# Fitting a nanobody to an Arthrobacter protein

A glutamate projects from a strand of the target, placing a negative charge near a helix that bears valine, isoleucine and leucine. This site belongs to a DNA primase/nucleoside triphosphatase C-terminal domain-containing protein from an unclassified Arthrobacter.

Target: MSAPNHRQFLSECLERVPAKQPGLSDDELYGLYLSWCLLNARKPGPIASLWAAVRQEGYLQQHRGGRTEWPDLCMTGPAAVDYILASRPSLL

Starting nanobody: QLQLVESGGGLVQAGGSLRLSCTASGSAYPMGWFRQGPGKEREFVAYIRYNGGSTYYADSVKGRFTISRDNAKNTLYLQMNSLKSEDTAVYYCAAFPASGSDSAVWGKGTRVTVSS

Computed backbone of the complex, before any changes:
């Protein structure tokens, strides 16, 4: 298996946007990472390595209510579409 | 609390065109179109990136549908040309997630019926 490809994940699945509230949460970012790994037939790396890679990029980080948010990030790409469809709103 | 309102659906003959709009009550990034046909699961139609306007389409609509966005108006559009009966569906605008378990914000949908 390849070494963790955190930079590839970040470039393919995240996009910088004007800061917003609420920001992208750690849970959303991790869930997106897991979806990306699944779509690319890769095993997820240690979660601490993901956070180290995210922090190295210099994204805006905020703490609100005991959780970390990323106000200037949003998800994109095929992994984001897969993540959205898996959340399935209750319409039927 | 973000709200999305779709409009522009209706009855149209095969080969015809419709333009759907989705207005967001606030900033929503990114946005896309999904649809659910009778007796089918919801499927992806198109999305547009916030930066640079890169667009992505489901294979079934490529060359016929065009997604666009006016960020100043918080409005997403879907131009649908060369409509086919299989395009009949409720079309949903979605804002990509900002939280885990309730991650996508969905509009209530606008119905498109394509008669042959």
């Amino acid at each position: 298996m390849s070494a963790p490809n955190h930079r590839q994940f970040l470039s393919e699945c995240l996009e910088r946007v004007p800061a917003k509230q609420p920001g992208l949460s750690d849970d959303e970012l991790y869930g997106l990472y897991l979806s990306w790994c699944l779509l690319n037939a890769r095993k997820p790396g240690p979660i601490a390595s993901l956070w180290a890679a995210v922090r190295q990029e210099g994204y805006l980080q905020q703490h609100r209510g005991g959780r970390t948010e990323w106000p200037d990030l949003c998800m994109t790409g095929p992994a984001a579409v897969d993540y959205i469809l898996a959340s399935r709103p209750s319409l039927l | 609390q973000l709200q999305l309102v779709e409009s522009g659906g209706g009855l149209v003959q095969a080969g015809g065109s419709l333009r759907l709009s989705c207005t967001a009550s606030g900033s929503a990034y990114p946005m896309g179109w999904f649809r659910q046909g009778p007796g089918k699961e919801r499927e992806f139609v198109a999305y547009i990136r916030y930066n640079g306007g890169s667009t992505y389409y489901a294979d079934s609509v490529k060359g016929r549908f065009t997604i666009s966005r006016d960020n100043a108006k918080n409005t997403l559009y879907l131009q649908m040309n060369s409509l086919k009966s299989e395009d009949t569906a409720v079309y949903y605008c979605a804002a990509f997630p900002a939280s885990g378990s309730d991650s996508a914000v969905w509009g209530k949908g606008t119905r498109v019926t394509v008669s042959s």

Every structure and outcome here comes from a computer model, with nothing measured in a laboratory. Each mutant is compared with the baseline, the best design so far. Numbering runs sequentially along each chain, not by an antibody scheme, and all substitutions are in the binder's loops, CDR1, CDR2 and CDR3.

## CDR1 and CDR2

Problem: What does Arg49Asn do in CDR2?

Solution: It brings a large predicted loss. Arg49 rests against target Glu15 and forms a salt bridge with it, whereas the mutant cannot be placed reliably. Short, neutral asparagine probably lacks the necessary reach and charge.

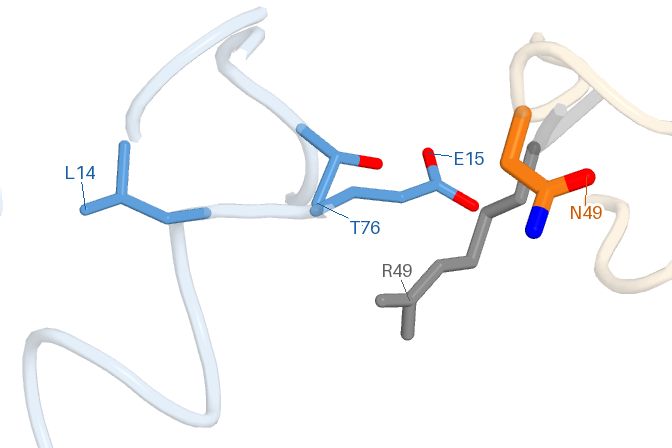
Arg49Asn is laid onto the baseline pose, with the old side chain gray, the new one orange, and target Leu14, Glu15 and Thr76 blue. In every panel, a dashed line is a polar contact in that particular model; the discussion ignores those that don't recur across predictions.

Problem: How does a larger ring, Tyr29Trp, fare in CDR1?

Solution: The predicted effect is negative. Tyr29 lies against target Val17, Lys20 and Cys74. Tryptophan may be too bulky there, though the mutant's pose is too uncertain to tell.

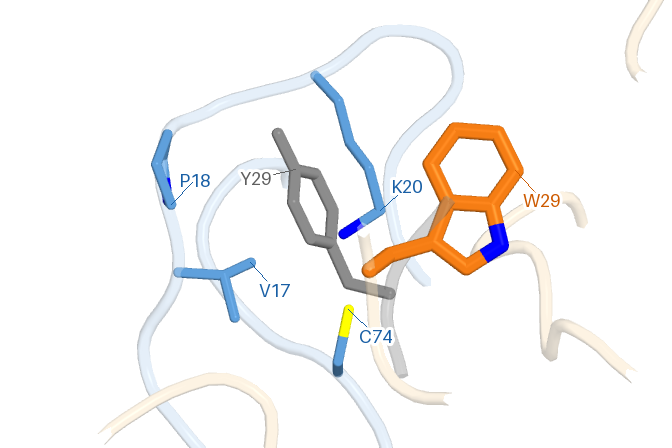
Tyr29Trp appears beside target Val17, Pro18, Lys20 and Cys74.

Problem: What happens when position 49 turns aromatic, with Arg49Tyr?

Solution: The mutant is less likely to bind, by the model, and has no dependable pose. Neither tyrosine nor asparagine can form the salt bridge to target Glu15, which suggests that the positive charge matters.

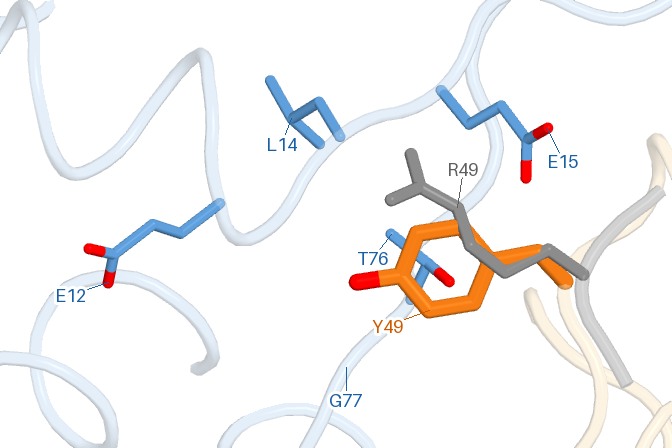
Arg49Tyr is shown with target Glu12, Leu14, Glu15, Thr76 and Gly77.

Problem: Pro30Val exchanges one small nonpolar residue for another. What follows?

Solution: The modelled interface deteriorates sharply. Pro30 sits against target Cys74 and Met75, and no trustworthy arrangement emerges with valine. Its branching next to the backbone may suit this spot poorly.

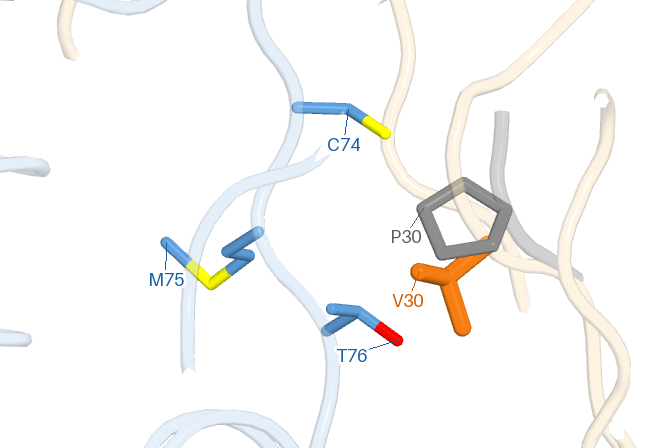
Pro30Val is overlaid on the baseline pose near target Cys74, Met75 and Thr76.

## CDR3 and its neighbouring loops

Problem: What comes of changing CDR1 and CDR3 together, with Tyr29Val + Ser99His?

Solution: The predicted effect is about neutral, and the baseline stays. Val29 keeps none of tyrosine's steady contacts, while His99 leans on target Pro22, where serine only grazes target Ser25 and Glu28.

Elsewhere, binder Arg49 gains hydrogen bonds to the backbone of target Ser11 and Leu14, and binder Ala104 meets target Ile84. Binder Arg42, Tyr47 and Phe96 lose their respective links to target Leu91, Gly77 and Met75. These changes may cancel out.

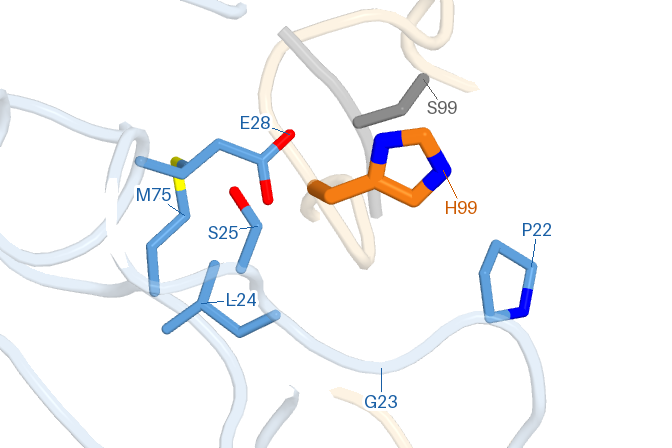
Ser99His is drawn with target Pro22, Ser25, Glu28 and their neighbours.

Problem: How does Asn51Arg + Phe96Ile compare with the baseline?

Solution: It gives a predicted loss. Asn51 hydrogen-bonds to target Glu15 and the backbone of Arg16, while Phe96 covers target Met75, Ala80 and Ile84. Arginine could disrupt the polar fit, or isoleucine could underfill the nonpolar patch. The mutant's placement is uncertain, and neither substitution can be blamed alone.

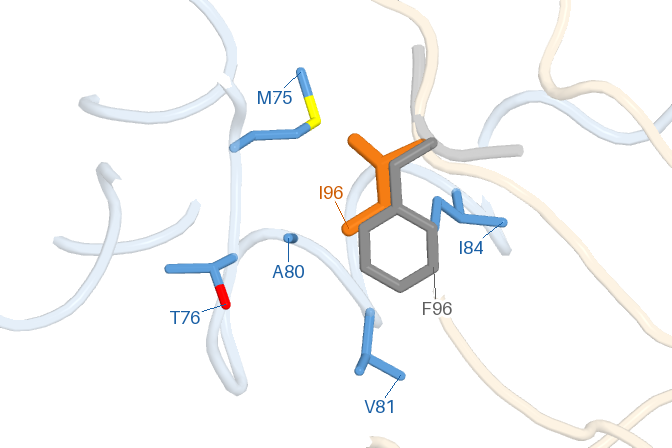
Phe96Ile faces target Met75, Thr76, Ala80, Val81 and Ile84.

Problem: What is the effect of Ser103Gly + Ala104Ser, late in CDR3?

Solution: The modelled interface improves, and this mutant becomes the baseline. Ser104 settles against target Ile84, which alanine only brushes, while position 103 remains peripheral. Binder Arg42 reaches target Leu85 and binder Phe96 reaches target Val81, although binder Tyr29 leaves target Val17. The loop may sit better against the helix, but the credit belongs to the pair.

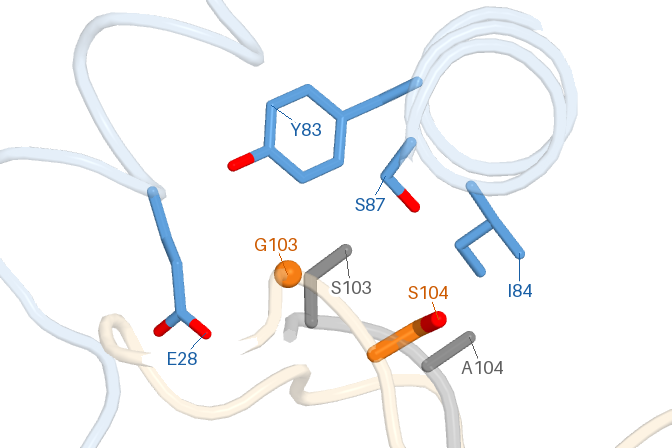
Ser103Gly + Ala104Ser appears with target Glu28, Tyr83, Ile84 and Ser87.

Problem: What does adding a negative charge through Ser99Asp do?

Solution: The predicted effect is strongly negative. Ser99 lies at the fringe of target Glu28, so aspartate could bring like charges together. With no reliable pose for the mutant, that repulsion remains an inference.

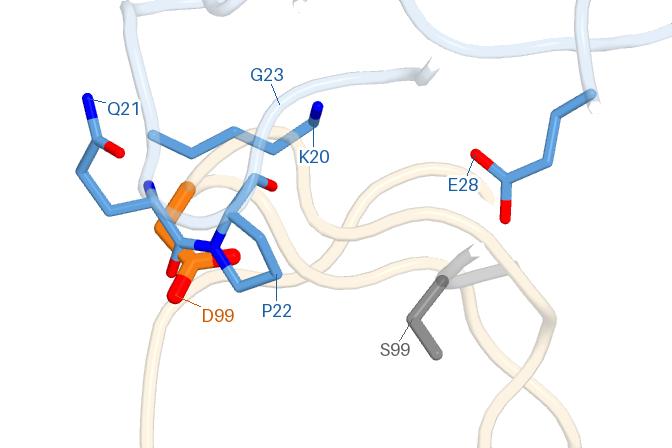
Ser99Asp is laid onto the baseline pose near target Lys20, Gln21, Pro22, Gly23 and Glu28.

Problem: Tyr29Met + Phe96Arg trades rings for flexible chains. How does it fare?

Solution: By the model, this mutant is less likely to bind. Met29 touches target Val17 and Lys20 instead of Lys20 and Cys74. Arg96 keeps target Met75 but leaves Thr76, Ala80, Val81 and Ile84, forming a salt bridge with Glu28 and hydrogen bonds to the backbone of Pro22 and Gly23.

The pose shifts, adding contacts with target Gln21 and Tyr83 but separating binder Pro30 from target Cys74 and binder Ser104 from target Ile84. Binder Tyr47 also loses its hydrogen bond to target Gly77. The new polar links apparently fail to repay the lost packing, though neither substitution is tested alone.

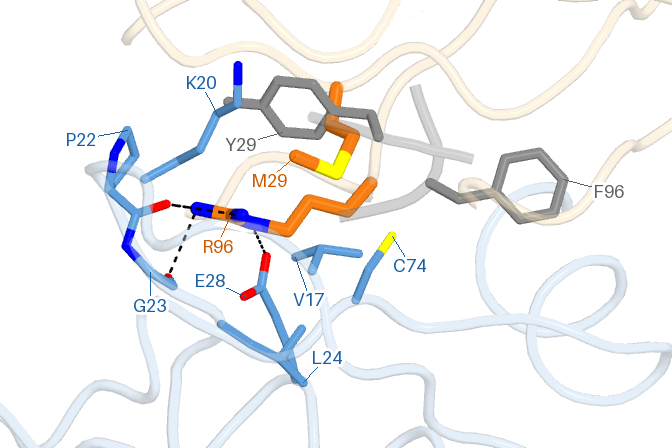
Tyr29Met + Phe96Arg is shown among target Val17, Lys20, Pro22, Gly23, Leu24, Glu28 and Cys74.

## Around target Glu15

Problem: What results from Tyr50Lys in CDR2?

Solution: The predicted loss is large. Tyr50 lies on target Val17 and Pro18 while its backbone hydrogen-bonds to Glu15, and the model finds no convincing placement with lysine. Despite the acid nearby, this position seems to need a broad packing surface more than a positive charge.

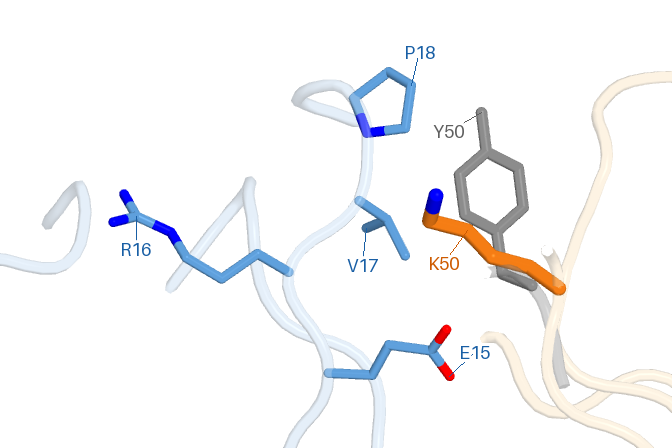
Tyr50Lys sits beside target Glu15, Arg16, Val17 and Pro18.

Problem: And what results from Pro30Glu in CDR1?

Solution: There is a predicted gain, and the substitution joins the baseline. Where proline touches just target Cys74, Glu30 lies against Glu15, Cys74 and Thr76 and hydrogen-bonds to Thr76. Binder Tyr29 also picks up target Val17 and Pro18. At target Glu15, binder Asn51 gains packing, while binder Arg49 loses packing and Tyr50 loses its backbone hydrogen bond.

The added contacts appear to outweigh the closeness of Glu30 to the like charge of target Glu15. Valine offers neither this reach nor a side-chain hydrogen bond.

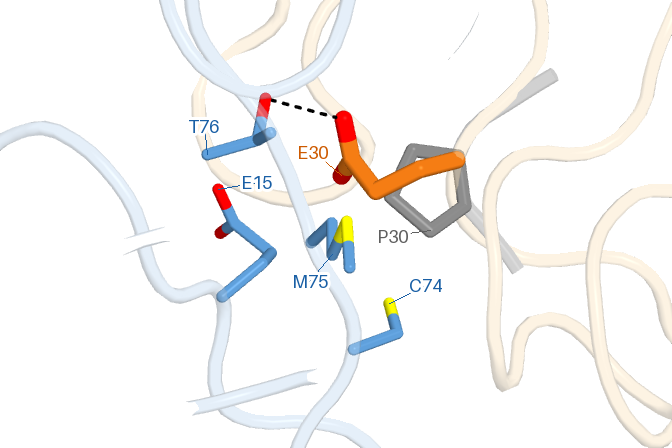
Pro30Glu is drawn with target Glu15, Cys74, Met75 and Thr76.

## Along CDR3

Problem: What happens when Ala98Gly removes a methyl group?

Solution: The predicted effect is positive, so Gly98 is carried forward. It retains alanine's backbone hydrogen bond to target Lys20 and gives up contact with target Cys74. The contacts do not explain the gain, although extra backbone freedom might.

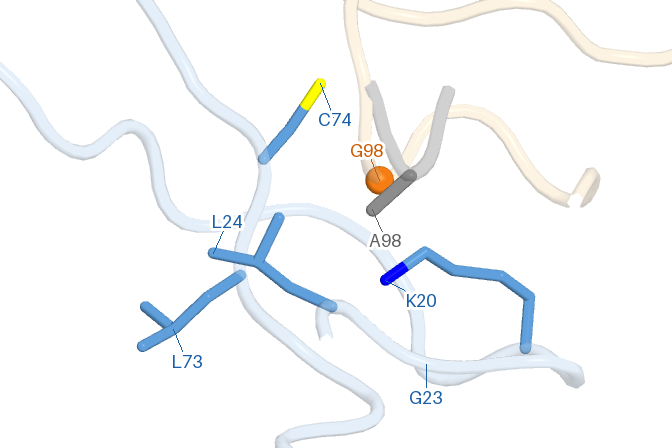
Ala98Gly appears near target Lys20, Gly23, Leu24, Leu73 and Cys74.

Problem: How does the loop respond to Gly98Gln + Gly100Trp?

Solution: The mutant is far less likely to bind, by the model. In the baseline, Gly98 hydrogen-bonds to target Lys20, and Gly100 skims target Lys20, Gln21 and Pro22. The mutant has no settled pose. Either larger residue could crowd the target or restrict the loop's shape.

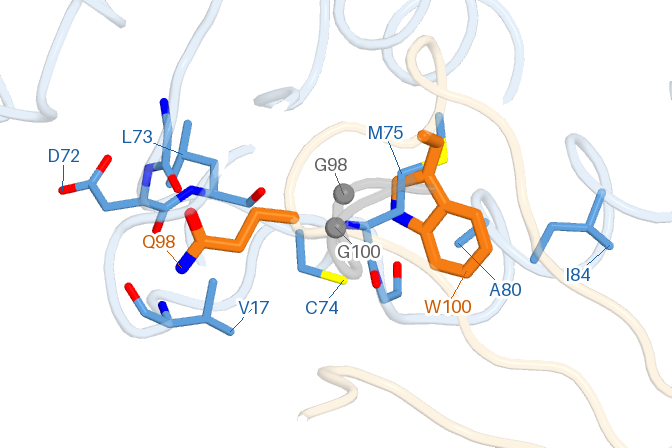
Gly98Gln + Gly100Trp is overlaid on the baseline pose with target residues including Val17, Leu73, Cys74, Met75 and Ile84.

Problem: What does the more hydrophobic Ser104Leu do?

Solution: The modelled interface deteriorates greatly. In the current baseline, Ser104 makes only glancing contact with target Ile84 and Ser87. Leucine may be too large for a position that accepts alanine and serine, but no reliable pose confirms this.

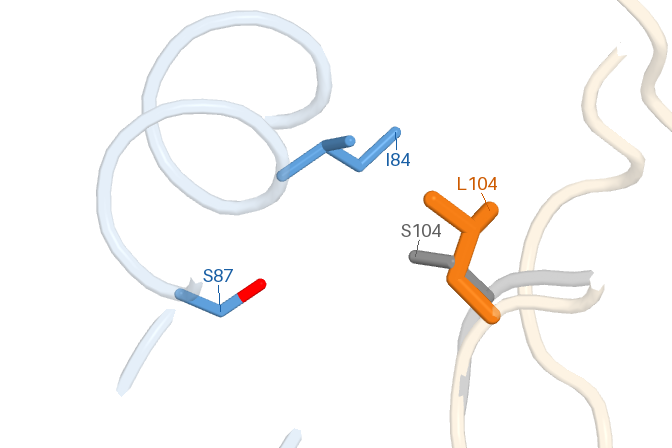
Ser104Leu is shown beside target Ile84 and Ser87.

Problem: What follows from Gly100Ile on its own?

Solution: The result is a predicted loss. Ile100 merely grazes target Pro22, and binder Gly103 loses a backbone hydrogen bond to target Glu28. The branched side chain probably alters the loop's shape while adding little packing.

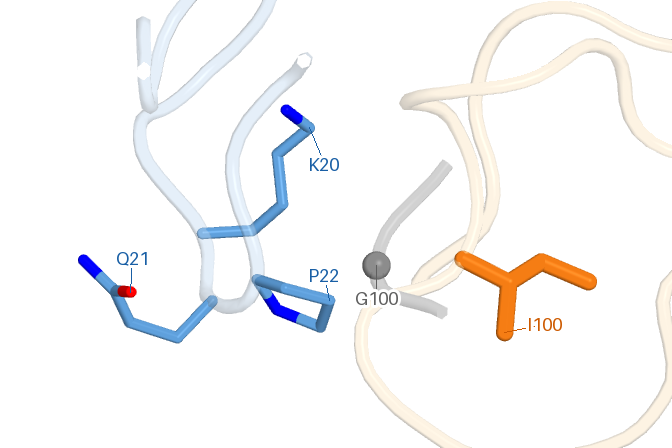
Gly100Ile is drawn near target Lys20, Gln21 and Pro22.

Problem: Phe96Tyr adds a hydroxyl to the ring. What is the effect?

Solution: The predicted effect is severely negative. Phe96 nestles among target Met75, Thr76, Ala80, Val81 and Ile84, whereas the tyrosine mutant cannot be positioned with confidence. This mostly nonpolar patch may offer the hydroxyl neither room nor a suitable partner.

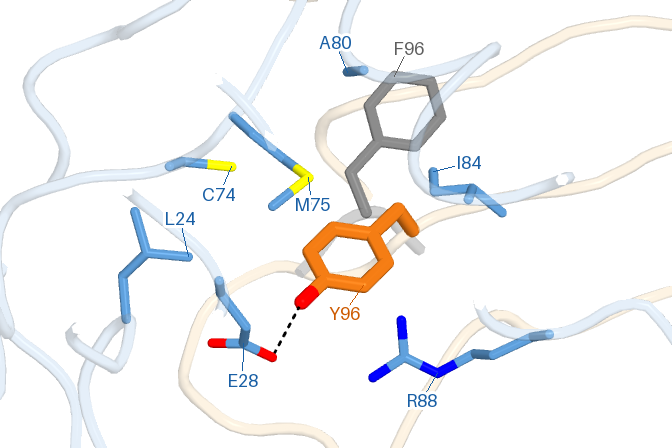
Phe96Tyr appears with target Leu24, Glu28, Cys74, Met75, Ala80, Ile84 and Arg88.

## The whole interface

The best design carries Pro30Glu + Ala98Gly + Ser103Gly + Ala104Ser. Its interface is confidently predicted, and by the model it is far more likely to bind than the starting nanobody.

Final nanobody: QLQLVESGGGLVQAGGSLRLSCTASGSAYEMGWFRQGPGKEREFVAYIRYNGGSTYYADSVKGRFTISRDNAKNTLYLQMNSLKSEDTAVYYCAAFPGSGSDGSVWGKGTRVTVSS

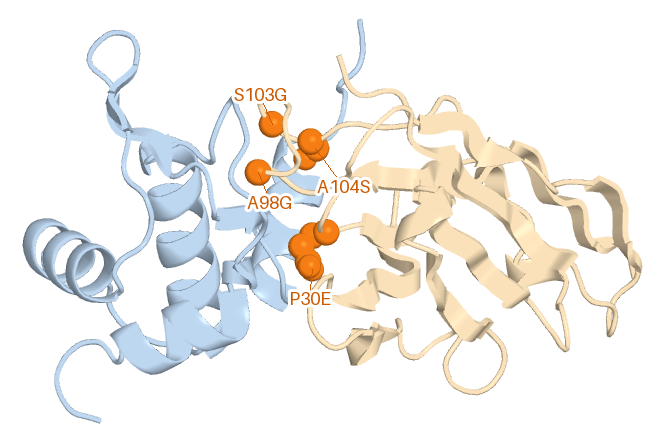
The final complex shows the target in pale blue and the binder in pale orange, with side chains that differ from the start as orange spheres.

Around target Glu15, the predictions favor a binder with Arg49 for the salt bridge and an aromatic Tyr50 over target Val17 and Pro18. Binder Asn51 adds hydrogen bonds, though its contribution is never isolated. At binder position 30, glutamate reaching target Thr76 does better than proline and much better than valine. At position 29, tyrosine is preferred to tryptophan.

On the nonpolar patch from target Met75 to Leu85, the predictions favor the plain ring of binder Phe96. Binder Phe34, Arg42, Phe44, Tyr47, Pro97 and Trp106 also cover this surface, although no mutant tests them.

Along the binder's CDR3, they favor small residues: glycine at 98 and 100, and Gly103 paired with Ser104. The changes to avoid, by the model, are added bulk at 100 or 104, an acid at 99, a hydroxyl on the ring at 96, lysine at 50 and loss of the positive charge at 49.